Mutating a minibinder against epoxyqueuosine reductase QueH

Target sequence, QueH from the Patescibacteria group: MKLLLHACCGGCGSWIPQELSKKWDVTLYFFNPNIHPKQEYEERLKNVQRAAKHLRLPLIVEDYDPKAWLSAVHGLEQEPEGGKRCTTCFNYRLEKTAHTAKTLGFDVFASTLTIGRNKKAEIINPLGGKIAKKFGIPFLARDFKKQEGTNFSVTCAEHFGIARQTYCGCVFSRKKTPCVL

Starting binder, 70 residues: NEKELFEELAYAYYYEPGTDEEEIKKIIKEKGLEGIYEEFKEALKSGKLSENEKKFLKSMIKIYDKIFNQ

Co-folded model of the target and the binder:
């Protein structure tokens, strides 16, 4: 069965696709229009490309269109971290992932966003569930953090020489929101 | 384990705002995998589903059949 895996960053995206590939035909999906500036976006993309090459997995990369994302979060710029802006950002990326998975004939979609240290699975998994029904494609609801995924993601990143990321990449989150590993 | 794969995919059906993963796991455990499968088939008969909700349930039934009814 074919799984489309949204990869939010290279560090958290190296262990998860390796684990999922044991049971699924995994394709990595890079769609992160929230990442600014473009140099930061390119660095994170390079990390995902390196992971995909090493694991010999297909990778789909969407065009970088931060303007469409800025429009989607318009009016939420002053929201606190983990608030409405972050929920809108997660929904934006997961909906595109589900639509792409459906259009390209995947059986299931998932996201690396659930590896977060701040209970992101409790936010992401309900969103993924709602989106699965909305788009007619099943969502793999996993908390990779609870399965010691954070430790394994750090170990995999070090093994593949992938730089660890320290924030989510969103221009409105530069105040020290780490990339959720 | 194939049972765990179906359970993880069934999460979306039992989603409610404020429900955490452990509560959904408890619901799935109480209903059992065959009970969930029958619930999905019954829900398709309801006539109140969108085309995408029908496609979701049909996909879940197909996955169950591939795992348990080969």
């Amino acid at each position: 069965m074919k799984l489309l895996l949204h990869a939010c960053c290279g560090g958290c995206g190296s262990w998860i696709p390796q684990e999922l590939s044991k049971k699924w035909d995994v394709t990595l999906y890079f769609f992160n229009p929230n990442i600014h500036p473009k140099q930061e976006y390119e660095e994170r993309l390079k990390n995902v490309q390196r992971a995909a090459k090493h694991l010999r997995l297909p990778l789909i990369v969407e065009d970088y269109d931060p303007k469409a994302w800025l429009s989607a979060v318009h009016g939420l710029e002053q929201e606190p971290e983990g608030g409405k802006r972050c929920t809108t950002c997660f929904n934006y990326r997961l909906e595109k992932t589900a639509h792409t998975a459906k259009t390209l004939g995947f059986d299931v979609f998932a996201s690396t966003l659930t590896i977060g240290r701040n209970k992101k699975a409790e936010i992401i998994n309900p969103l993924g569930g709602k989106i699965a029904k909305k788009f007619g494609i099943p969502f793999l609801a996993r908390d990779f953090k609870k399965q010691e995924g954070t430790n394994f993601s750090v170990t995999c990143a070090e093994h593949f020489g992938i730089a660890r990321q320290t924030y989510c990449g969103c221009v409105f989150s530069r105040k020290k929101t780490p990339c959720v590993l | 384990n194939e049972k765990e794969l179906f359970e993880e995919l069934a999460y979306a059906y039992y989603y409610e705002p404020g429900t955490d993963e452990e509560e959904i796991k408890k619901i799935i455990k109480e209903k059992g995998l065959e009970g969930i499968y029958e619930e999905f088939k019954e829900a398709l008969k309801s006539g109140k589903l969108s085309e995408n909700e029908k496609k979701f349930l049909k996909s879940m039934i197909k996955i169950y059949d591939k795992i348990f009814n080969q």

The site centres on a target helix running through Asn125 to Phe135 and the following loop, Gly136 to Arg142, with Met1, Trp24 and Val108 alongside. From the binder's first helix, Leu5 and Leu9 cover target Trp24, Val108 and Leu140, while Glu8 pairs with target Arg142. From its fourth helix, Phe56, Ser59 and Met60 surround target Pro138.

All structures and binding outcomes here are predictions, with no experimental measurements behind them. Each mutant is compared with the parent, meaning the best design so far.

1. Problem: What does M60W, in the binder's fourth helix, do to binding? Solution: It is predicted to be severely damaging. Met60 rests against target Pro138, whereas the tryptophan mutant has no reliable placement on the target. Aromatic rings often stack well on proline, but a rigid indole may not fit the space that a flexible methionine occupies. The starting design remains the parent.

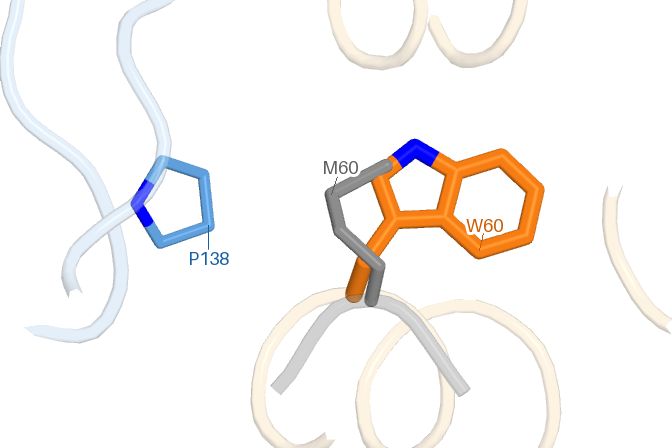
M60W beside target Pro138, with the old side chain in gray, the new one in orange and the target in blue. The close-ups each come from a single predicted structure, whose polar contacts are dashed; the discussion ignores those that don't recur across predictions.

2. Problem: How does N52Y, earlier in the same helix, fare? Solution: Predicted binding is greatly reduced. Asn52 hydrogen-bonds to the backbone of target Lys134 and lies against Lys134 and Phe135, at the end of the target helix. With tyrosine, the complex cannot be modelled with confidence. A short amide suits exposed backbone, and the much longer tyrosine probably cannot reproduce that bond. Asn52 stays.

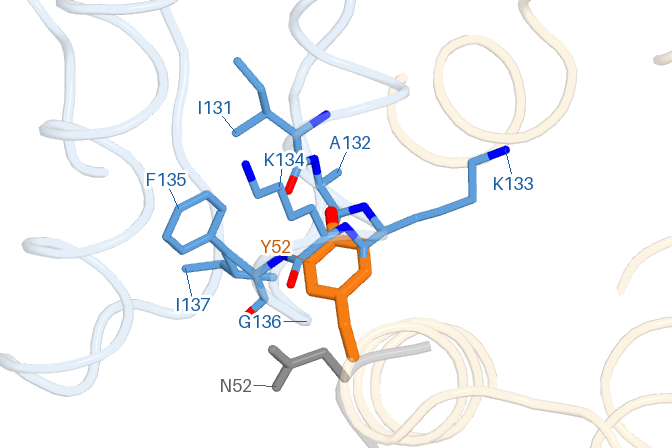
N52Y, overlaid on the parent's pose, with target residues Ile131 to Ile137.

3. Problem: What follows from K55G, also in the fourth helix? Solution: It is expected to reduce affinity. Binder Lys55 sits near target Lys102, so the mutation removes a possible repulsion between positive charges, yet no dependable binding mode emerges. Glycine has a flexible backbone and forms helices poorly, which may cost more than removing the charge saves. The mutation is dropped.

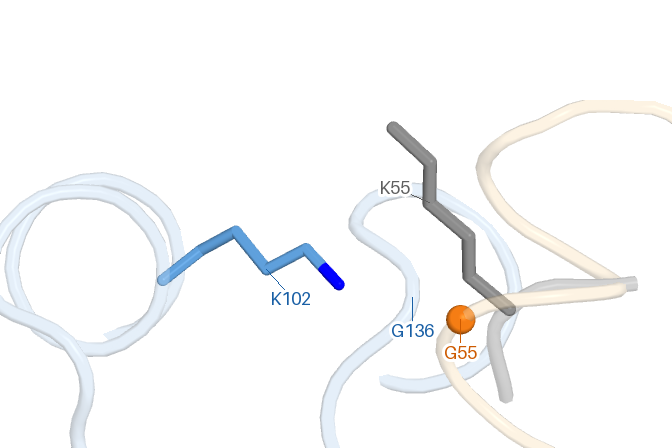
K55G with target Lys102 and Gly136.

4. Problem: How does I63T, toward the end of the fourth helix, compare with the parent? Solution: The mutant is predicted to bind far more weakly. Ile63 makes a hydrophobic contact with target Met1, and with threonine the binder's position becomes uncertain. Threonine keeps the branched shape but is smaller and polar, suggesting that nonpolar bulk matters here. Ile63 is retained.

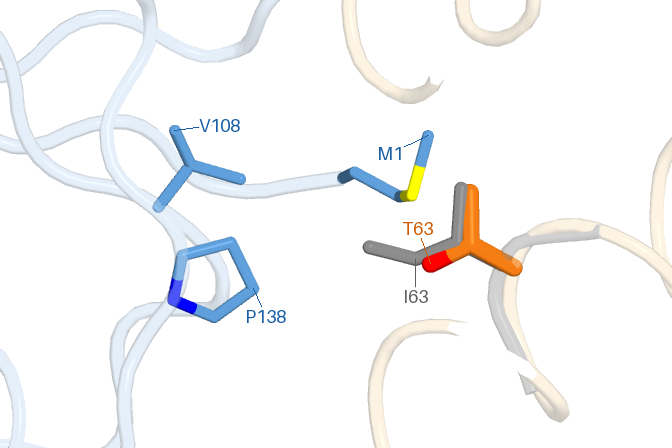
I63T, overlaid on the parent's pose, with target Met1, Val108 and Pro138.

5. Problem: What is the effect of S59L, one helical turn before Ile63? Solution: It is strongly disfavored by the calculation. Ser59 touches target Pro138, as do binder Phe56 and Met60, and the leucine mutant yields no convincing complex. The helix may lie so close to the target here that a larger side chain pushes the two apart, however hydrophobic it is. The parent keeps its serine.

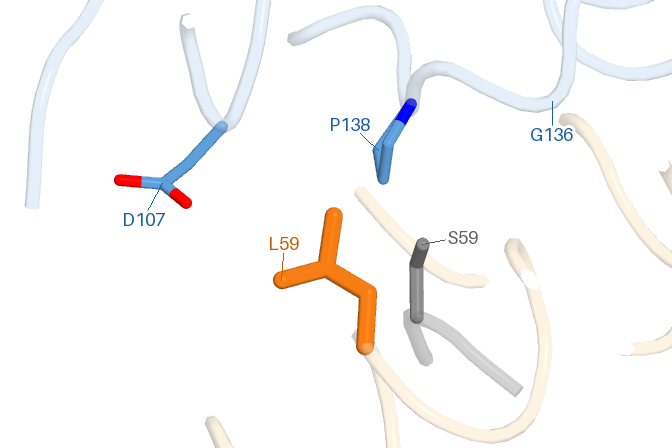
S59L with target Asp107, Gly136 and Pro138.

6. Problem: What happens with E53Q, which trades an acid for an amide in the fourth helix? Solution: Predicted binding is reduced. Glu53 only grazes target Lys133, yet the mutant cannot be placed reliably, so direct contacts explain little. Because glutamine is nearly the same size, the lost negative charge is a plausible cause, whether it attracts this lysine-rich part of the target or stabilizes the binder itself. Glu53 stays.

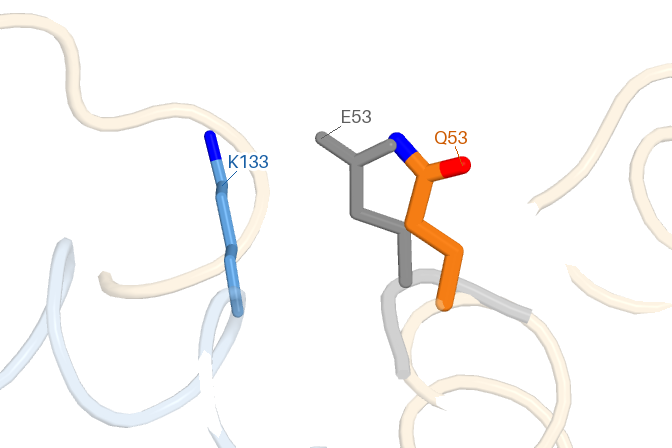
E53Q with target Lys133.

7. Problem: How does E53S fare at the same position? Solution: It is expected to reduce affinity sharply. Again the parent offers only a marginal contact with target Lys133, and again the mutant lacks a trustworthy pose. Both replacements remove the charge. Serine is also shorter and less inclined to form a helix than glutamine, which could account for the larger loss. The parent is unchanged.

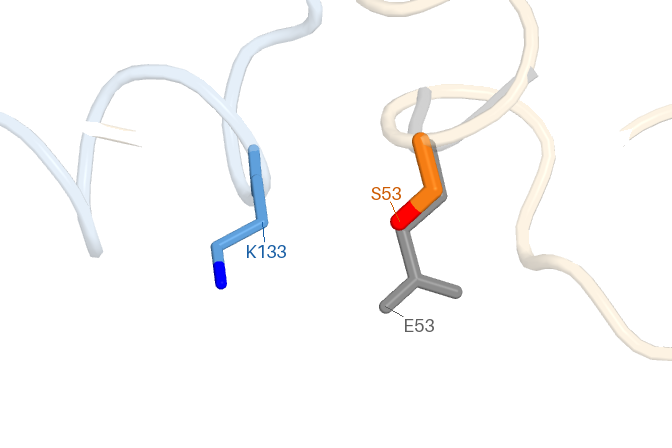
E53S, overlaid on the parent's pose, with target Lys133.

8. Problem: What does L5I, in the binder's first helix, do? Solution: It is predicted to be advantageous. Leu5 contacts target Trp24, while Ile5 reaches both Trp24 and Lys23. Other contacts appear too: binder Glu2 forms a salt bridge with target Lys23, Leu9 meets target Pro138, and the backbone of Tyr15 hydrogen-bonds to target Lys133. Moving the side chain's branch point preserves its size and hydrophobicity, and seems to let the helix settle better along the site. This mutant becomes the parent.

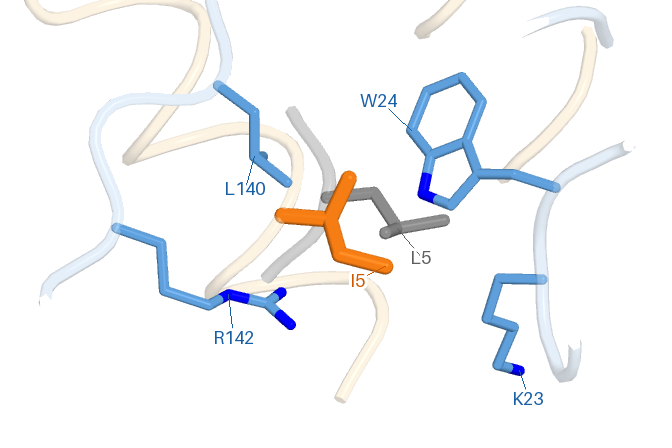
L5I with target Lys23, Trp24, Leu140 and Arg142.

9. Problem: How does this parent respond to E8D, in the first helix? Solution: The mutant is predicted to bind more weakly. Glu8 lies along target Leu140, Ala141 and Arg142, forming a salt bridge with Arg142 and a backbone-to-backbone hydrogen bond with Ala141. Asp8 still touches Ala141 and Arg142 but loses both bonds and the Leu140 contact. The bond from binder Tyr15 to target Lys133 also disappears. Since the charge is conserved, aspartate's shorter reach is the likely cause. Glu8 is kept.

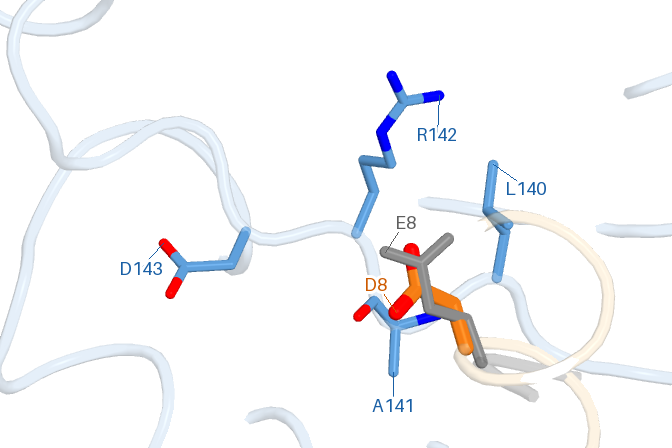
E8D with target Leu140, Ala141, Arg142 and Asp143.

10. Problem: What comes of I63R, in the fourth helix? Solution: It is predicted to be highly damaging. Ile63 sits against target Met1, and the arginine mutant has no well-defined bound arrangement. A small polar residue and a long charged one have now both fared badly here, which supports a need for a hydrophobic side chain. The mutation is discarded.

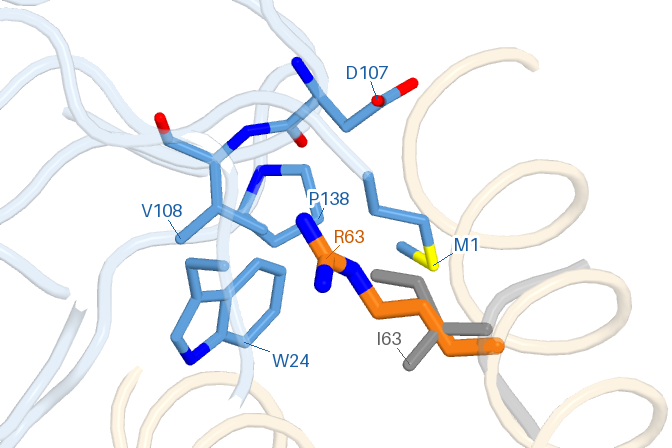
I63R, overlaid on the parent's pose, with target Met1, Trp24, Asp107, Val108 and Pro138.

11. Problem: What is the effect of E2Y, at the start of the first helix? Solution: It is expected to enhance affinity. The salt bridge between Glu2 and target Lys23 gives way to packing of Tyr2 against the same lysine, and binder Glu8 loses its backbone hydrogen bond with target Ala141. Salt bridges exposed to water often contribute little, so a ring lying along the lysine's hydrocarbon chain may be worth more, although the contacts alone do not settle this. E2Y joins L5I in the parent.

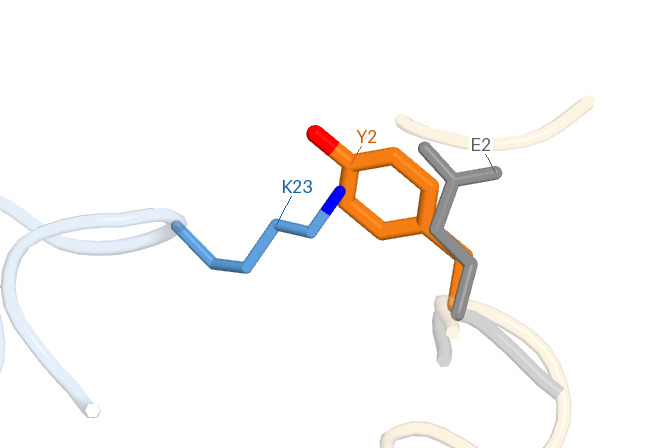
E2Y with target Lys23.

12. Problem: How does L9M, in the first helix, compare? Solution: The calculation strongly disfavors it. Leu9 fits against a hydrophobic patch made of target Val108, Pro138 and Leu140, while the methionine mutant cannot be positioned with confidence. Methionine is nonpolar and similar in volume, so the patch probably depends on leucine's compact, branched shape. Leu9 remains.

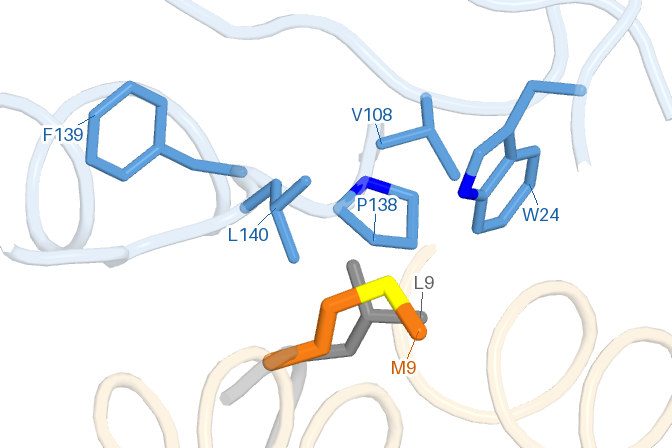
L9M with target Trp24, Val108, Pro138, Phe139 and Leu140.

13. Problem: What does Y15V, in the loop after the first helix, do? Solution: Predicted binding is improved. In the parent, Tyr15 contacts target Pro126, whereas Val15 contacts both Pro126 and Gly129. Binder Tyr11 now reaches Pro126 too, and Glu8 regains its backbone hydrogen bond with target Ala141. Glycine leaves the face of the target helix open, and a compact valine may approach it more closely than a large ring can. Y15V is carried forward with E2Y and L5I.

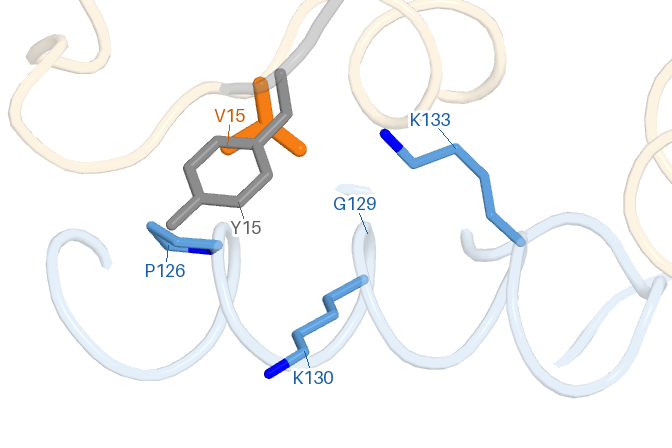
Y15V with target Pro126, Gly129, Lys130 and Lys133.

14. Problem: How does K55I, in the fourth helix, fare? Solution: It is predicted to be tolerated, with binding essentially unchanged. Like Lys55, Ile55 touches target Gly136, but it places no positive charge near target Lys102. Binder Asn52 also gains a contact with Gly136. Taken with K55G, this suggests that the repulsion costs little and that having a side chain matters more than its charge. With no clear gain, the parent keeps Lys55.

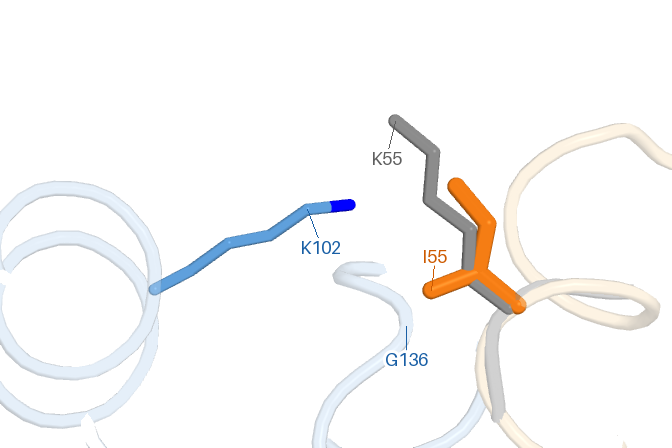
K55I with target Lys102 and Gly136.

15. Problem: What happens with L9F, in the first helix? Solution: The mutant is predicted to bind much more weakly. In the current parent, Leu9 contacts target Val108 and Leu140. Phe9 adds Trp24, Pro138 and Phe139, while binder Ala12 meets target Phe139 and binder Tyr13 gains packing and a backbone hydrogen bond with target Lys133. However, Ile5 leaves target Trp24, Glu8 loses its backbone bond with target Ala141, and Tyr11 leaves target Asn125. The larger ring appears to shift the helix, creating new contacts at the expense of more useful ones. Leu9 stays.

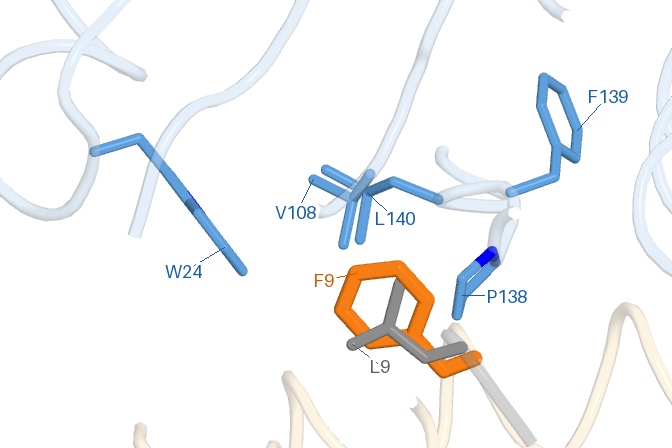
L9F with target Trp24, Val108, Pro138, Phe139 and Leu140.

The best design overall is E2Y/L5I/Y15V. It is predicted to bind far more tightly than the starting binder, and its interface is modelled with confidence.

Final sequence: NYKEIFEELAYAYYVEPGTDEEEIKKIIKEKGLEGIYEEFKEALKSGKLSENEKKFLKSMIKIYDKIFNQ

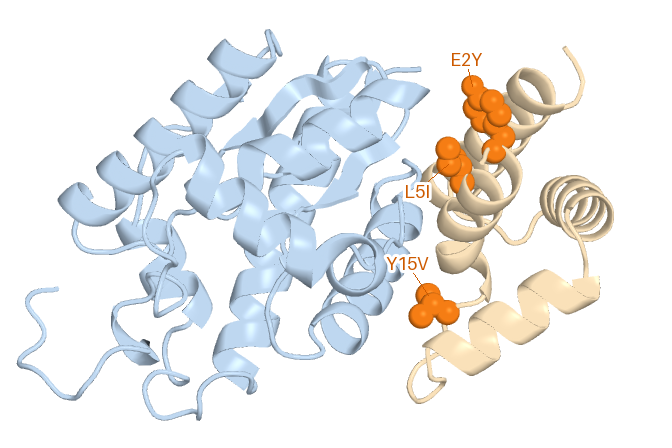
The final complex, with the target in pale blue, the binder in pale orange and the side chains of E2Y/L5I/Y15V as orange spheres.

The predictions favor a binder that lays two closely fitted helices across this site. In the first helix, they favor tyrosine at position 2 against target Lys23, isoleucine at 5 against Lys23 and Trp24, and leucine at 9 on Val108 and Leu140. Position 8 is better served by glutamate, which reaches target Arg142, than by aspartate. Just beyond this helix, a compact valine at 15 suits target Pro126 and Gly129. Binder Tyr11 and Ala12 also meet the target helix, though neither is tested by mutation.

In the fourth helix, the predictions favor asparagine at 52 for the backbone of target Lys134, glutamate at 53, a small residue at 59 and methionine at 60 beside target Pro138, and a hydrophobic residue at 63 against target Met1. Binder Phe56 packs broadly in the middle of this surface but is also untested. Position 55 accepts lysine or isoleucine.

The calculations argue against extra bulk at binder positions 9, 52, 59 and 60, methionine at 9, glycine at 55, loss of the acid at 53, and polar or charged residues at 63. On this target, predicted affinity seems to depend more on how well each side chain fits than on how many residues it touches.